User: The target is a bacterial stress-response A/B barrel domain-containing protein.

Target sequence: MIRDRHRHHHRRRLHRPVTENNIMIRHIVLFRVIEGTPTERVQEAIDRLEALVDVIPGLHSLKAGIDIGIEGNFNFGLVAELEDRAALEVFSQDPSHMEVAMFILEFRKTTDIAILDLEM

Starting nanobody, numbered sequentially like the target: QLQLVESGGGLVQAGGSLRLSCTASGSAFLMGWFRQGPGKEREFVAVINWSGATIYYVDSVKGRFTISRDNAKNTLYLQMNSLKSEDTAVYYCAADGASRPLLLDYWGKGTRVTVSS

Predicted complex (target, then binder):
């Protein structure tokens, strides 16, 4: 019996070393756009999404891009990596993120959104 | 399940005003108005967060429409002034569930607004 119990616990804040055990979350979102949406509007949303890394605690990376144009695919999307589940909640409610999401509402189809959250 | 019921639609002459209401069966963080005109896709009109501190309008209605909410009554409003024929649409209330903001999971059945010349 014994165990080396250890475990971790890390309700972490910014600056935790990457060597601590935490379960990162990969957040994937796919969008469809309203027909006729100018590419420049989608690119503006992408740029503003990627800039969130500089201002949202616990958002490790966010990469967004436009689909290569295969028929039937979603039109653009993102992959974000968040420090843990708590960071995902912070991200979801962050005012800067909300402003970009409201901008996206102007041109995304309201019922065609897909979300997947994975533990890493 | 959050239920949303719109009211206040009707026939109005261009230049006139209408006030839409949407009563929710419970609390919602983000609420908004969307519309679908004849032959068009549903499009964004306005959104408001819980506190009222963040409000966003589509450009075509800025200065003419005002979104507001009364959280004690779980009611969302859209005051529409200086109405134009282009504003003719079915207007839908939408809301986020508390657990997944920005998804707009809940929708009303809509209220029709017709603006005549």
């Amino acid at each position: 019996m014994i165990r080396d119990r250890h475990r971790h616990h890390h309700r972490r804040r910014l600056h935790r070393p990457v060597t601590e055990n935490n379960i990162m979350i990969r957040h994937i979102v796919l969008f469809r756009v309203i027909e006729g949406t100018p590419t420049e509007r989608v690119q503006e949303a992408i740029d503003r999404l990627e800039a969130l890394v500089d201002v949202i605690p616990g958002l490790h990376s966010l990469k967004a891009g436009i689909d290569i144009g295969i028929e039937g695919n979603f039109n653009f999307g993102l992959v974000a990596e968040l420090e843990d589940r708590a960071a995902l909640e912070v991200f979801s409610q962050d005012p800067s993120h909300m402003e970009v999401a409201m901008f996206i509402l102007e041109f995304r189809k309201t019922t065609d959104i897909a979300i997947l959250d994975l533990e890493m | 399940q959050l239920q949303l019921v719109e009211s206040g639609g009707g026939l109005v002459q261009a230049g006139g005003s209408l006030r839409l209401s949407c009563t929710a069966s419970g609390s919602a963080f983000l609420m908004g108005w969307f519309r679908q005109g004849p032959g068009k896709e549903r499009e964004f009109v306005a959104v408001i967060n819980w506190s009222g501190a963040t409000i966003y309008y589509v450009d075509s209605v800025k200065g003419r429409f005002t979104i507001s909410r009364d959280n004690a009554k779980n009611t969302l409003y859209l005051q529409m002034n200086s109405l134009k024929s282009e504003d003719t649409a079915v207007y839908y209330c939408a809301a986020d569930g508390a657990s997944r903001p920005l998804l707009l999971d809940y929708w009303g059945k809509g209220t029709r607004v017709t603006v005549s010349s």

Model: All structures and binding outcomes here are predictions from modeled target–binder complexes, not measurements.

User: What does L to F at position 104, in the binder's CDR3 loop, do?

Model: It is predicted to be helpful, and this design becomes the running best. The leucine rests against target L105, whereas the phenylalanine only grazes it in this model. Elsewhere, binder L102 gains contact with target M102, and binder D59 comes near the similarly charged target E106. These mixed changes do not clearly explain the gain.

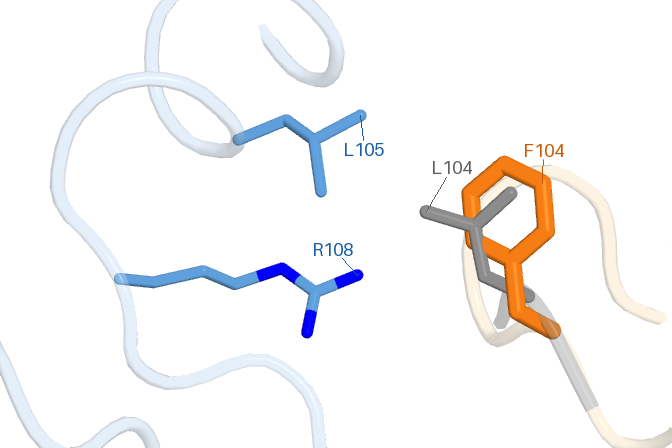
L to F at position 104, with the old side chain gray, the new one orange, and target L105 and R108 blue. Here and below, any dashes link polar atoms that lie close in one sampled model; the text counts only contacts that most of the models share.

User: Keeping F104, what about L to V at position 103?

Model: Predicted affinity rises, so V103 joins the running best. Leucine touches target strand residues I113 and I115, while valine touches only I113. The shorter hydrophobic side chain may fit more comfortably against the strand.

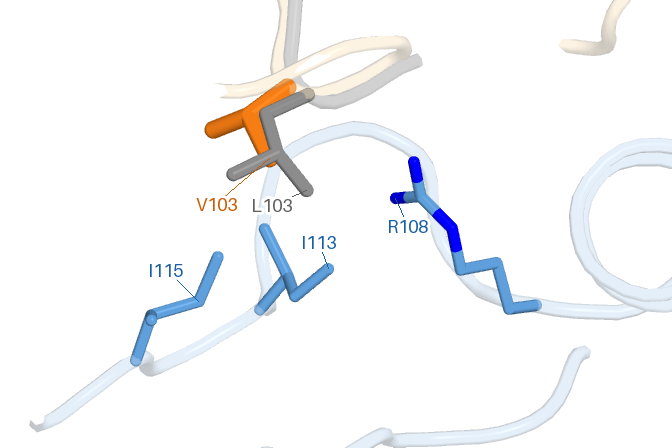
L to V at position 103, beside target R108, I113 and I115.

User: How about L to K at position 30, P to L at 101 and L to M at 102 together?

Model: The calculation strongly disfavors them. Binder K30 meets target M98, L101 extends to target H97 and A101, and the methionine keeps leucine's contacts. However, binder E41 loses its salt bridge to target K109, and binder V47 leaves target M102. Those losses may matter, though no single replacement can be blamed.

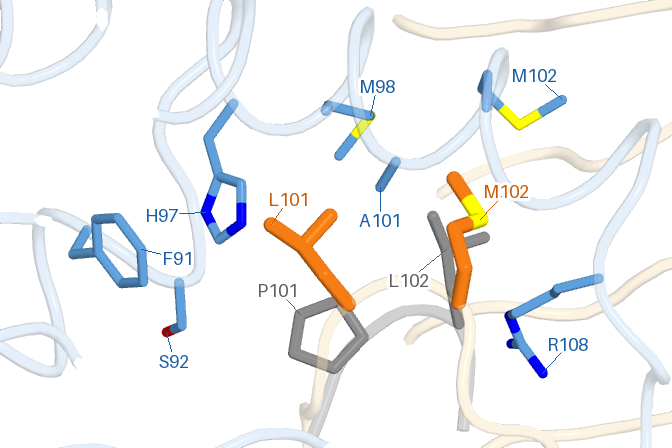
L to M at position 102 and P to L at 101, near target S92, H97, M98 and A101.

User: And P to Q at position 101, L to I at 102 and V to I at 103?

Model: Predicted affinity falls. Binder residue 101 leaves target S92 and M98 for I115, which binder I103 also reaches, while I102 keeps the old contacts. Losing proline's rigidity may unsettle the loop, but that replacement is not isolated.

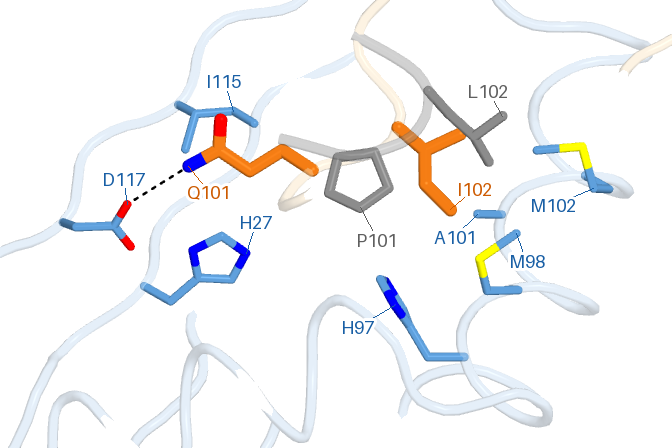
L to I at position 102 and P to Q at 101, near target M98, M102 and I115.

User: What happens with Y to V at position 56, at the edge of CDR2?

Model: This is predicted to be harmful. Both side chains lie against M102 on a target helix, and binder L30 gains contact with target M98. No lost contact explains the result, though a broad ring may cover methionine better than valine does.

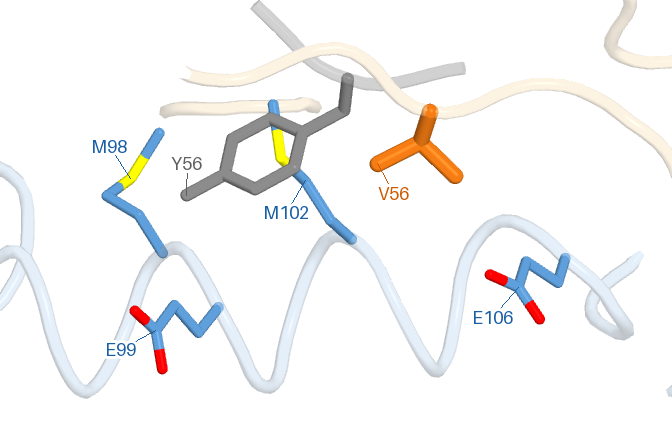
Y to V at position 56, facing target M98, E99, M102 and E106.

User: What of R to Y at position 100, P to L at 101 and L to N at 102?

Model: The design is disfavored. Binder Y100 gains target L88 and S92, including a backbone hydrogen bond to S92, but residue 101 shifts from target S92 and M98 to I115. Binder N102 loses target M98 and M102. A polar amide may suit this hydrophobic patch poorly, although the other replacements could contribute.

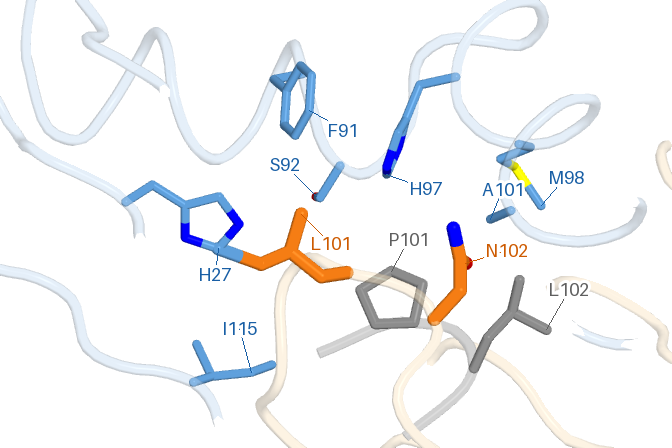
L to N at position 102 and P to L at 101, near target S92, M98, A101 and I115.

User: How does I to T at position 55, in CDR2, fare?

Model: It is predicted to be harmless but no improvement, so the running best stands. Neither side chain steadily touches the target. Binder F29 loses target Q93 at no apparent cost.

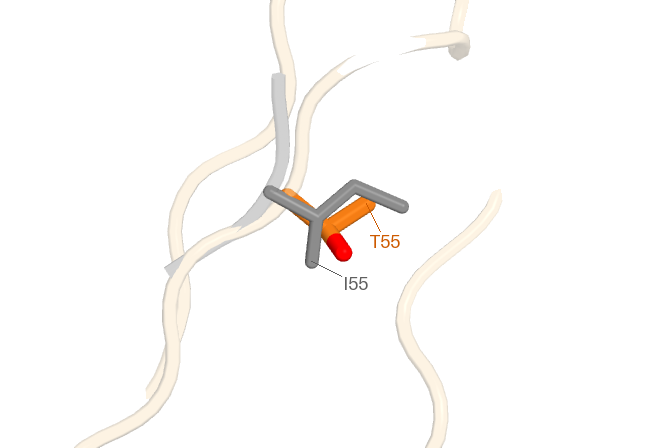
I to T at position 55, with no target residue close enough to draw.

User: Suppose the design has V to T at position 47, R to G at 100 and L to Y at 102?

Model: Predicted affinity falls sharply. Binder T47 still meets target M102, G100 loses arginine's faint touch on target I115, and Y102 adds target H97. Binder P101 leaves target M98, perhaps displaced by the bulky tyrosine, but the replacements' effects cannot be separated.

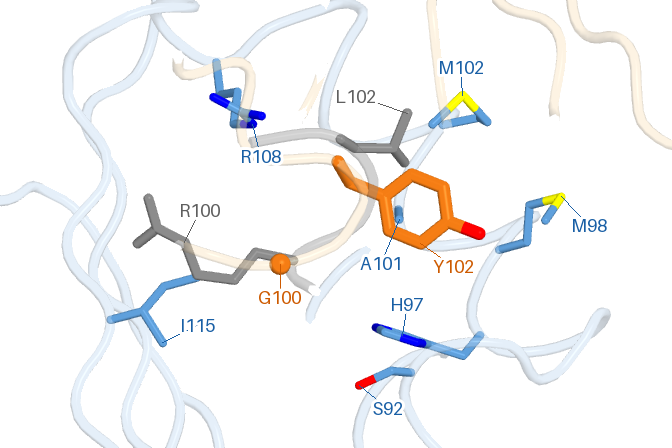
L to Y at position 102 and R to G at 100, near target H97, M98, M102 and I115.

User: What about F to V at position 29, Y to Q at 56 and R to L at 100?

Model: This combination is strongly disfavored. In the running best, these positions meet target Q93, M102 and, marginally, I115, respectively. The altered binder cannot be placed reliably on the target, so there are no new contacts to interpret.

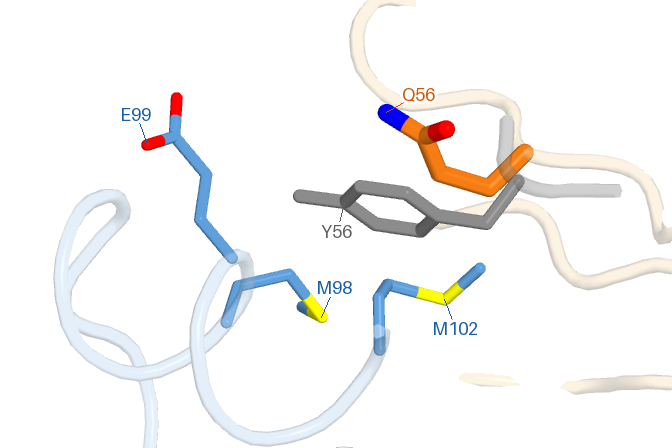
Y to Q at position 56, with target M98, E99 and M102.

User: And F to V at position 104?

Model: It is predicted to be very harmful. In the running best, F104 sits against target helix residue L105, whereas valine makes no lasting contact, probably because it is too short. Binder F29 also loses target Q93.

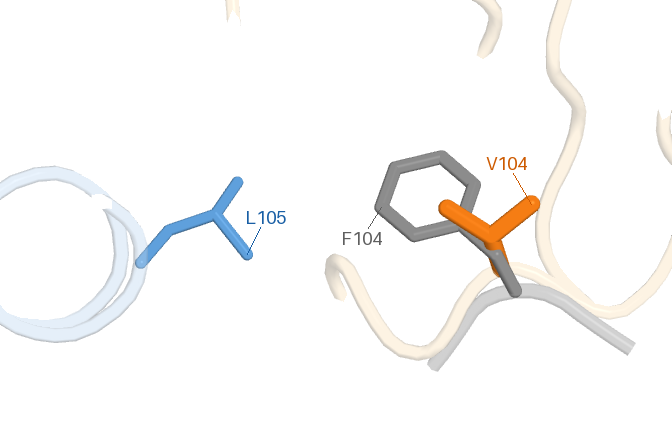
F to V at position 104, beside target L105.

User: What does S to R at position 99, in CDR3, do?

Model: Predicted affinity is about unchanged, and S99 stays. Serine only brushes target S92 and arginine finds no stable partner, suggesting that this side chain contributes little.

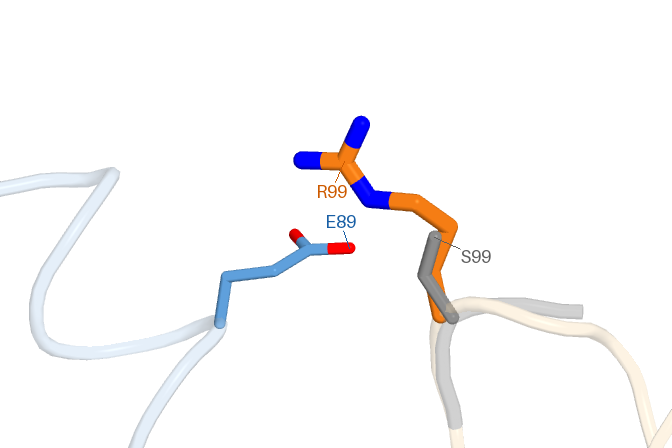
S to R at position 99, near target E89.

User: How about R to Y at position 100 alone?

Model: The calculation disfavors it heavily. Tyrosine settles on target I115, which arginine hardly reaches, and binder V103 gains I115 too. Binder F29 loses target Q93, but that also happens in harmless designs, so the contacts leave this large drop unexplained.

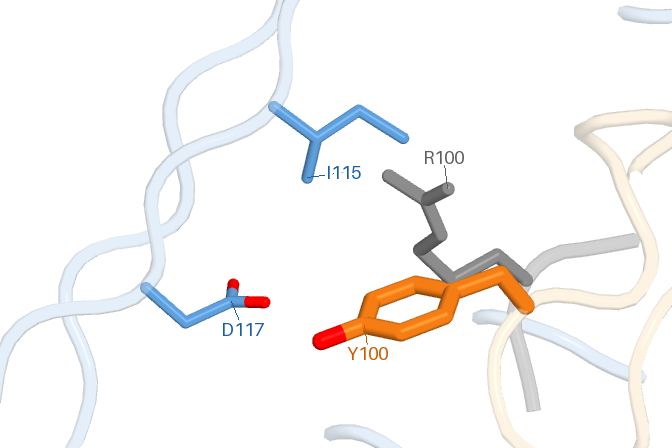
R to Y at position 100, near target I115 and D117.

User: What about F to I at position 29, in CDR1?

Model: The calculation is indifferent, and the running best is unchanged. Phenylalanine leans on target Q93 and isoleucine does not, so that contact appears dispensable.

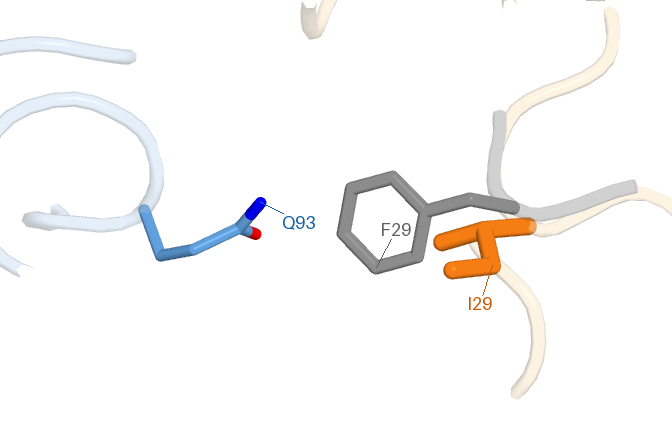
F to I at position 29, near target Q93.

User: And F to L at position 29?

Model: This too is predicted to be harmless, without any gain. Leucine likewise gives up target Q93, suggesting that a ring is optional here. The running best keeps F29.

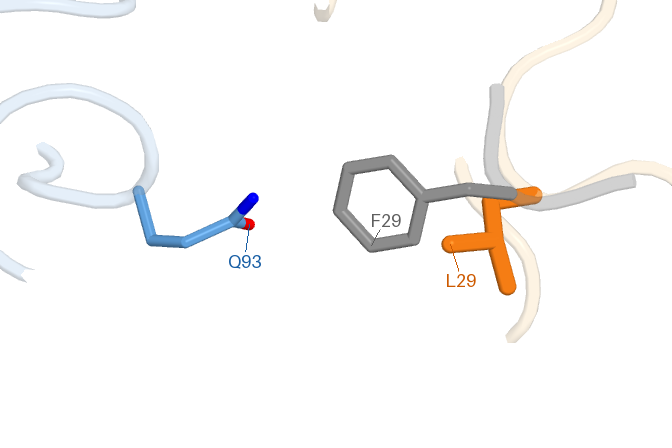
F to L at position 29, near target Q93.

User: What comes of F to M at position 104?

Model: Predicted affinity falls. Methionine is hydrophobic but does not hold the contact with target L105. With leucine and valine also behind phenylalanine, a large, rigid ring seems to suit this position.

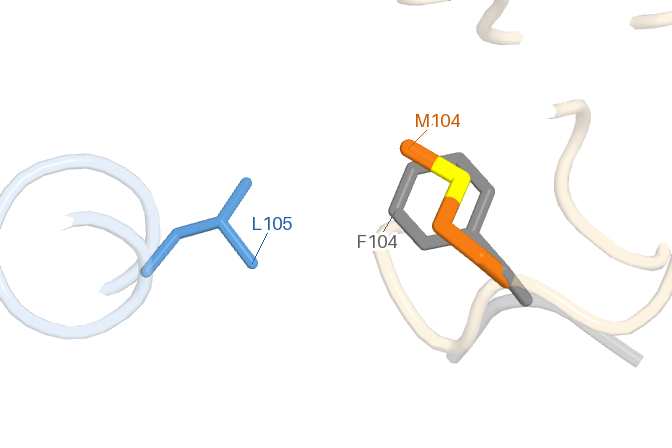
F to M at position 104, beside target L105.

User: How does L to W at position 102 fare?

Model: It is disfavored. Tryptophan keeps leucine's contacts with target M98, A101 and M102 and the backbone hydrogen bond to R108, and adds a hydrogen bond to the backbone of target S92. Yet binder P101 loses target M98, so the extra bulk may crowd the loop.

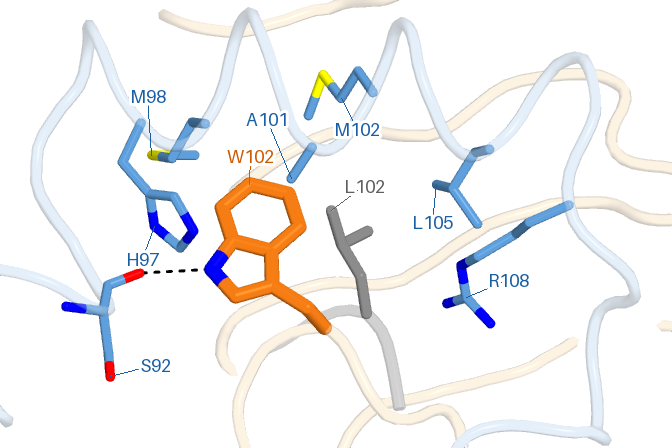
L to W at position 102, among target S92, M98, A101, M102 and R108.

User: What about F to I at position 29, Y to L at 56 and S to M at 99?

Model: Together they are predicted to be harmful. Binder I29 loses target Q93, L56 touches target M102 and E106, and M99 reaches target L88 and E89 with a backbone hydrogen bond to S92. Since I29 alone is neutral and V56 is disfavored, losing the tyrosine is a plausible but unproven cause.

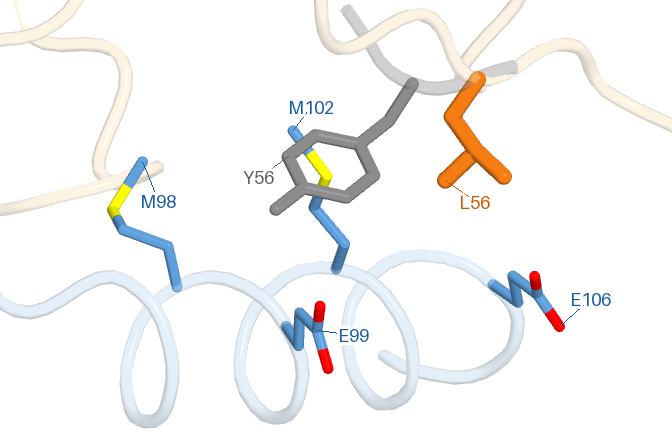
Y to L at position 56, facing target M98, E99, M102 and E106.

User: And A to G at position 53, I to T at 55 and L to G at 102?

Model: The calculation favors this design, which becomes the running best. Positions 53 and 55 have no steady target contact before or after. Binder G102 gives up target M98, A101 and M102 but keeps the backbone hydrogen bond to R108. Binder F29 picks up target M98, while P101 trades it for target Q93. Glycine may let the loop settle more easily, but although T55 alone is neutral, neither glycine is isolated.

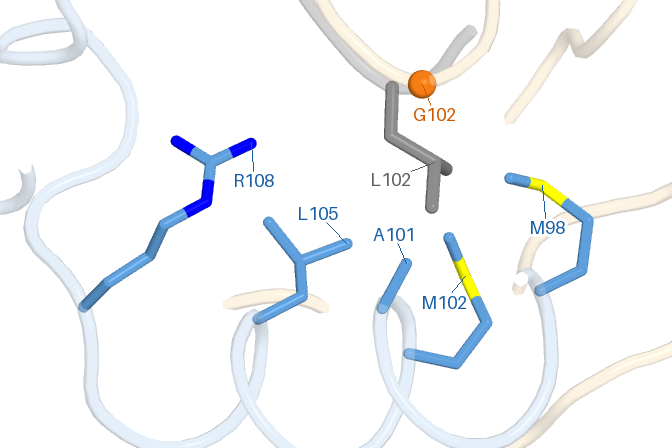
L to G at position 102, near target M98, A101, M102 and R108.

User: On that background, what does V to Y at framework position 47 do?

Model: Predicted affinity falls steeply, so V47 stays. Valine nestles against target M102, while the tyrosine design yields no trustworthy binding arrangement. The ring may be too large for the space against the helix.

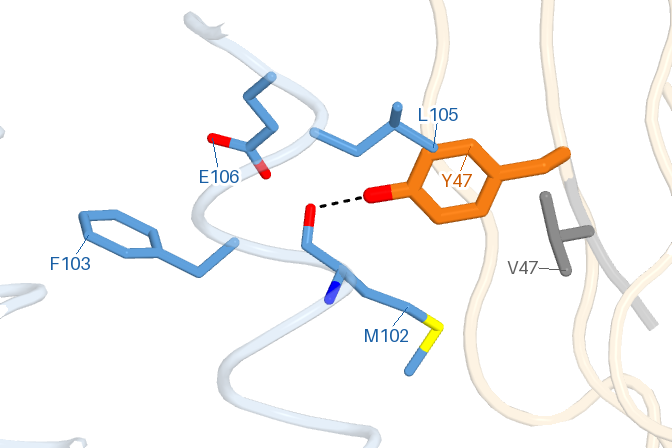
V to Y at position 47, with target M102, F103, L105 and E106.

User: Which design is best overall?

Model: It is the one carrying G53, T55, G102, V103 and F104. The calculation strongly favors it over the start and models its interface with confidence.

Its sequence: QLQLVESGGGLVQAGGSLRLSCTASGSAFLMGWFRQGPGKEREFVAVINWSGGTTYYVDSVKGRFTISRDNAKNTLYLQMNSLKSEDTAVYYCAADGASRPGVFDYWGKGTRVTVSS

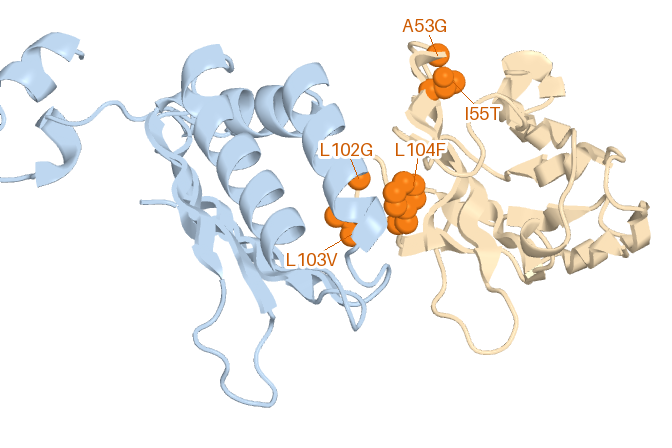
The whole final complex, with the target pale blue, the binder pale orange and side chains differing from the start as orange spheres.

User: What does this target want from a binder?

Model: The predictions favor well-fitted hydrophobic cover for the target helix bearing M102 and L105. On the binder, that means compact V47 and aromatic Y56 against target M102, and the rings of F34, F44 and F104 against target L105. In the adjoining target loop, T110 meets binder F34 and W107, and K109 forms a salt bridge with binder E41. Binder positions 34, 41, 44 and 107 are never varied, so their roles rest on modeled contacts alone.

In CDR3, the favored pattern is proline at 101 against target S92 and Q93, a backbone hydrogen bond from 102 to target R108 that needs no side chain, and valine at 103 against target I113. Binder positions 29, 55 and 99 tolerate the single replacements tried.

The predictions argue against bulky rings at binder positions 47 and 102, tyrosine in place of R100, and giving up the aromatics at 56 and 104. Added contacts often accompany lower predicted affinity here, so fit appears to matter more than reach.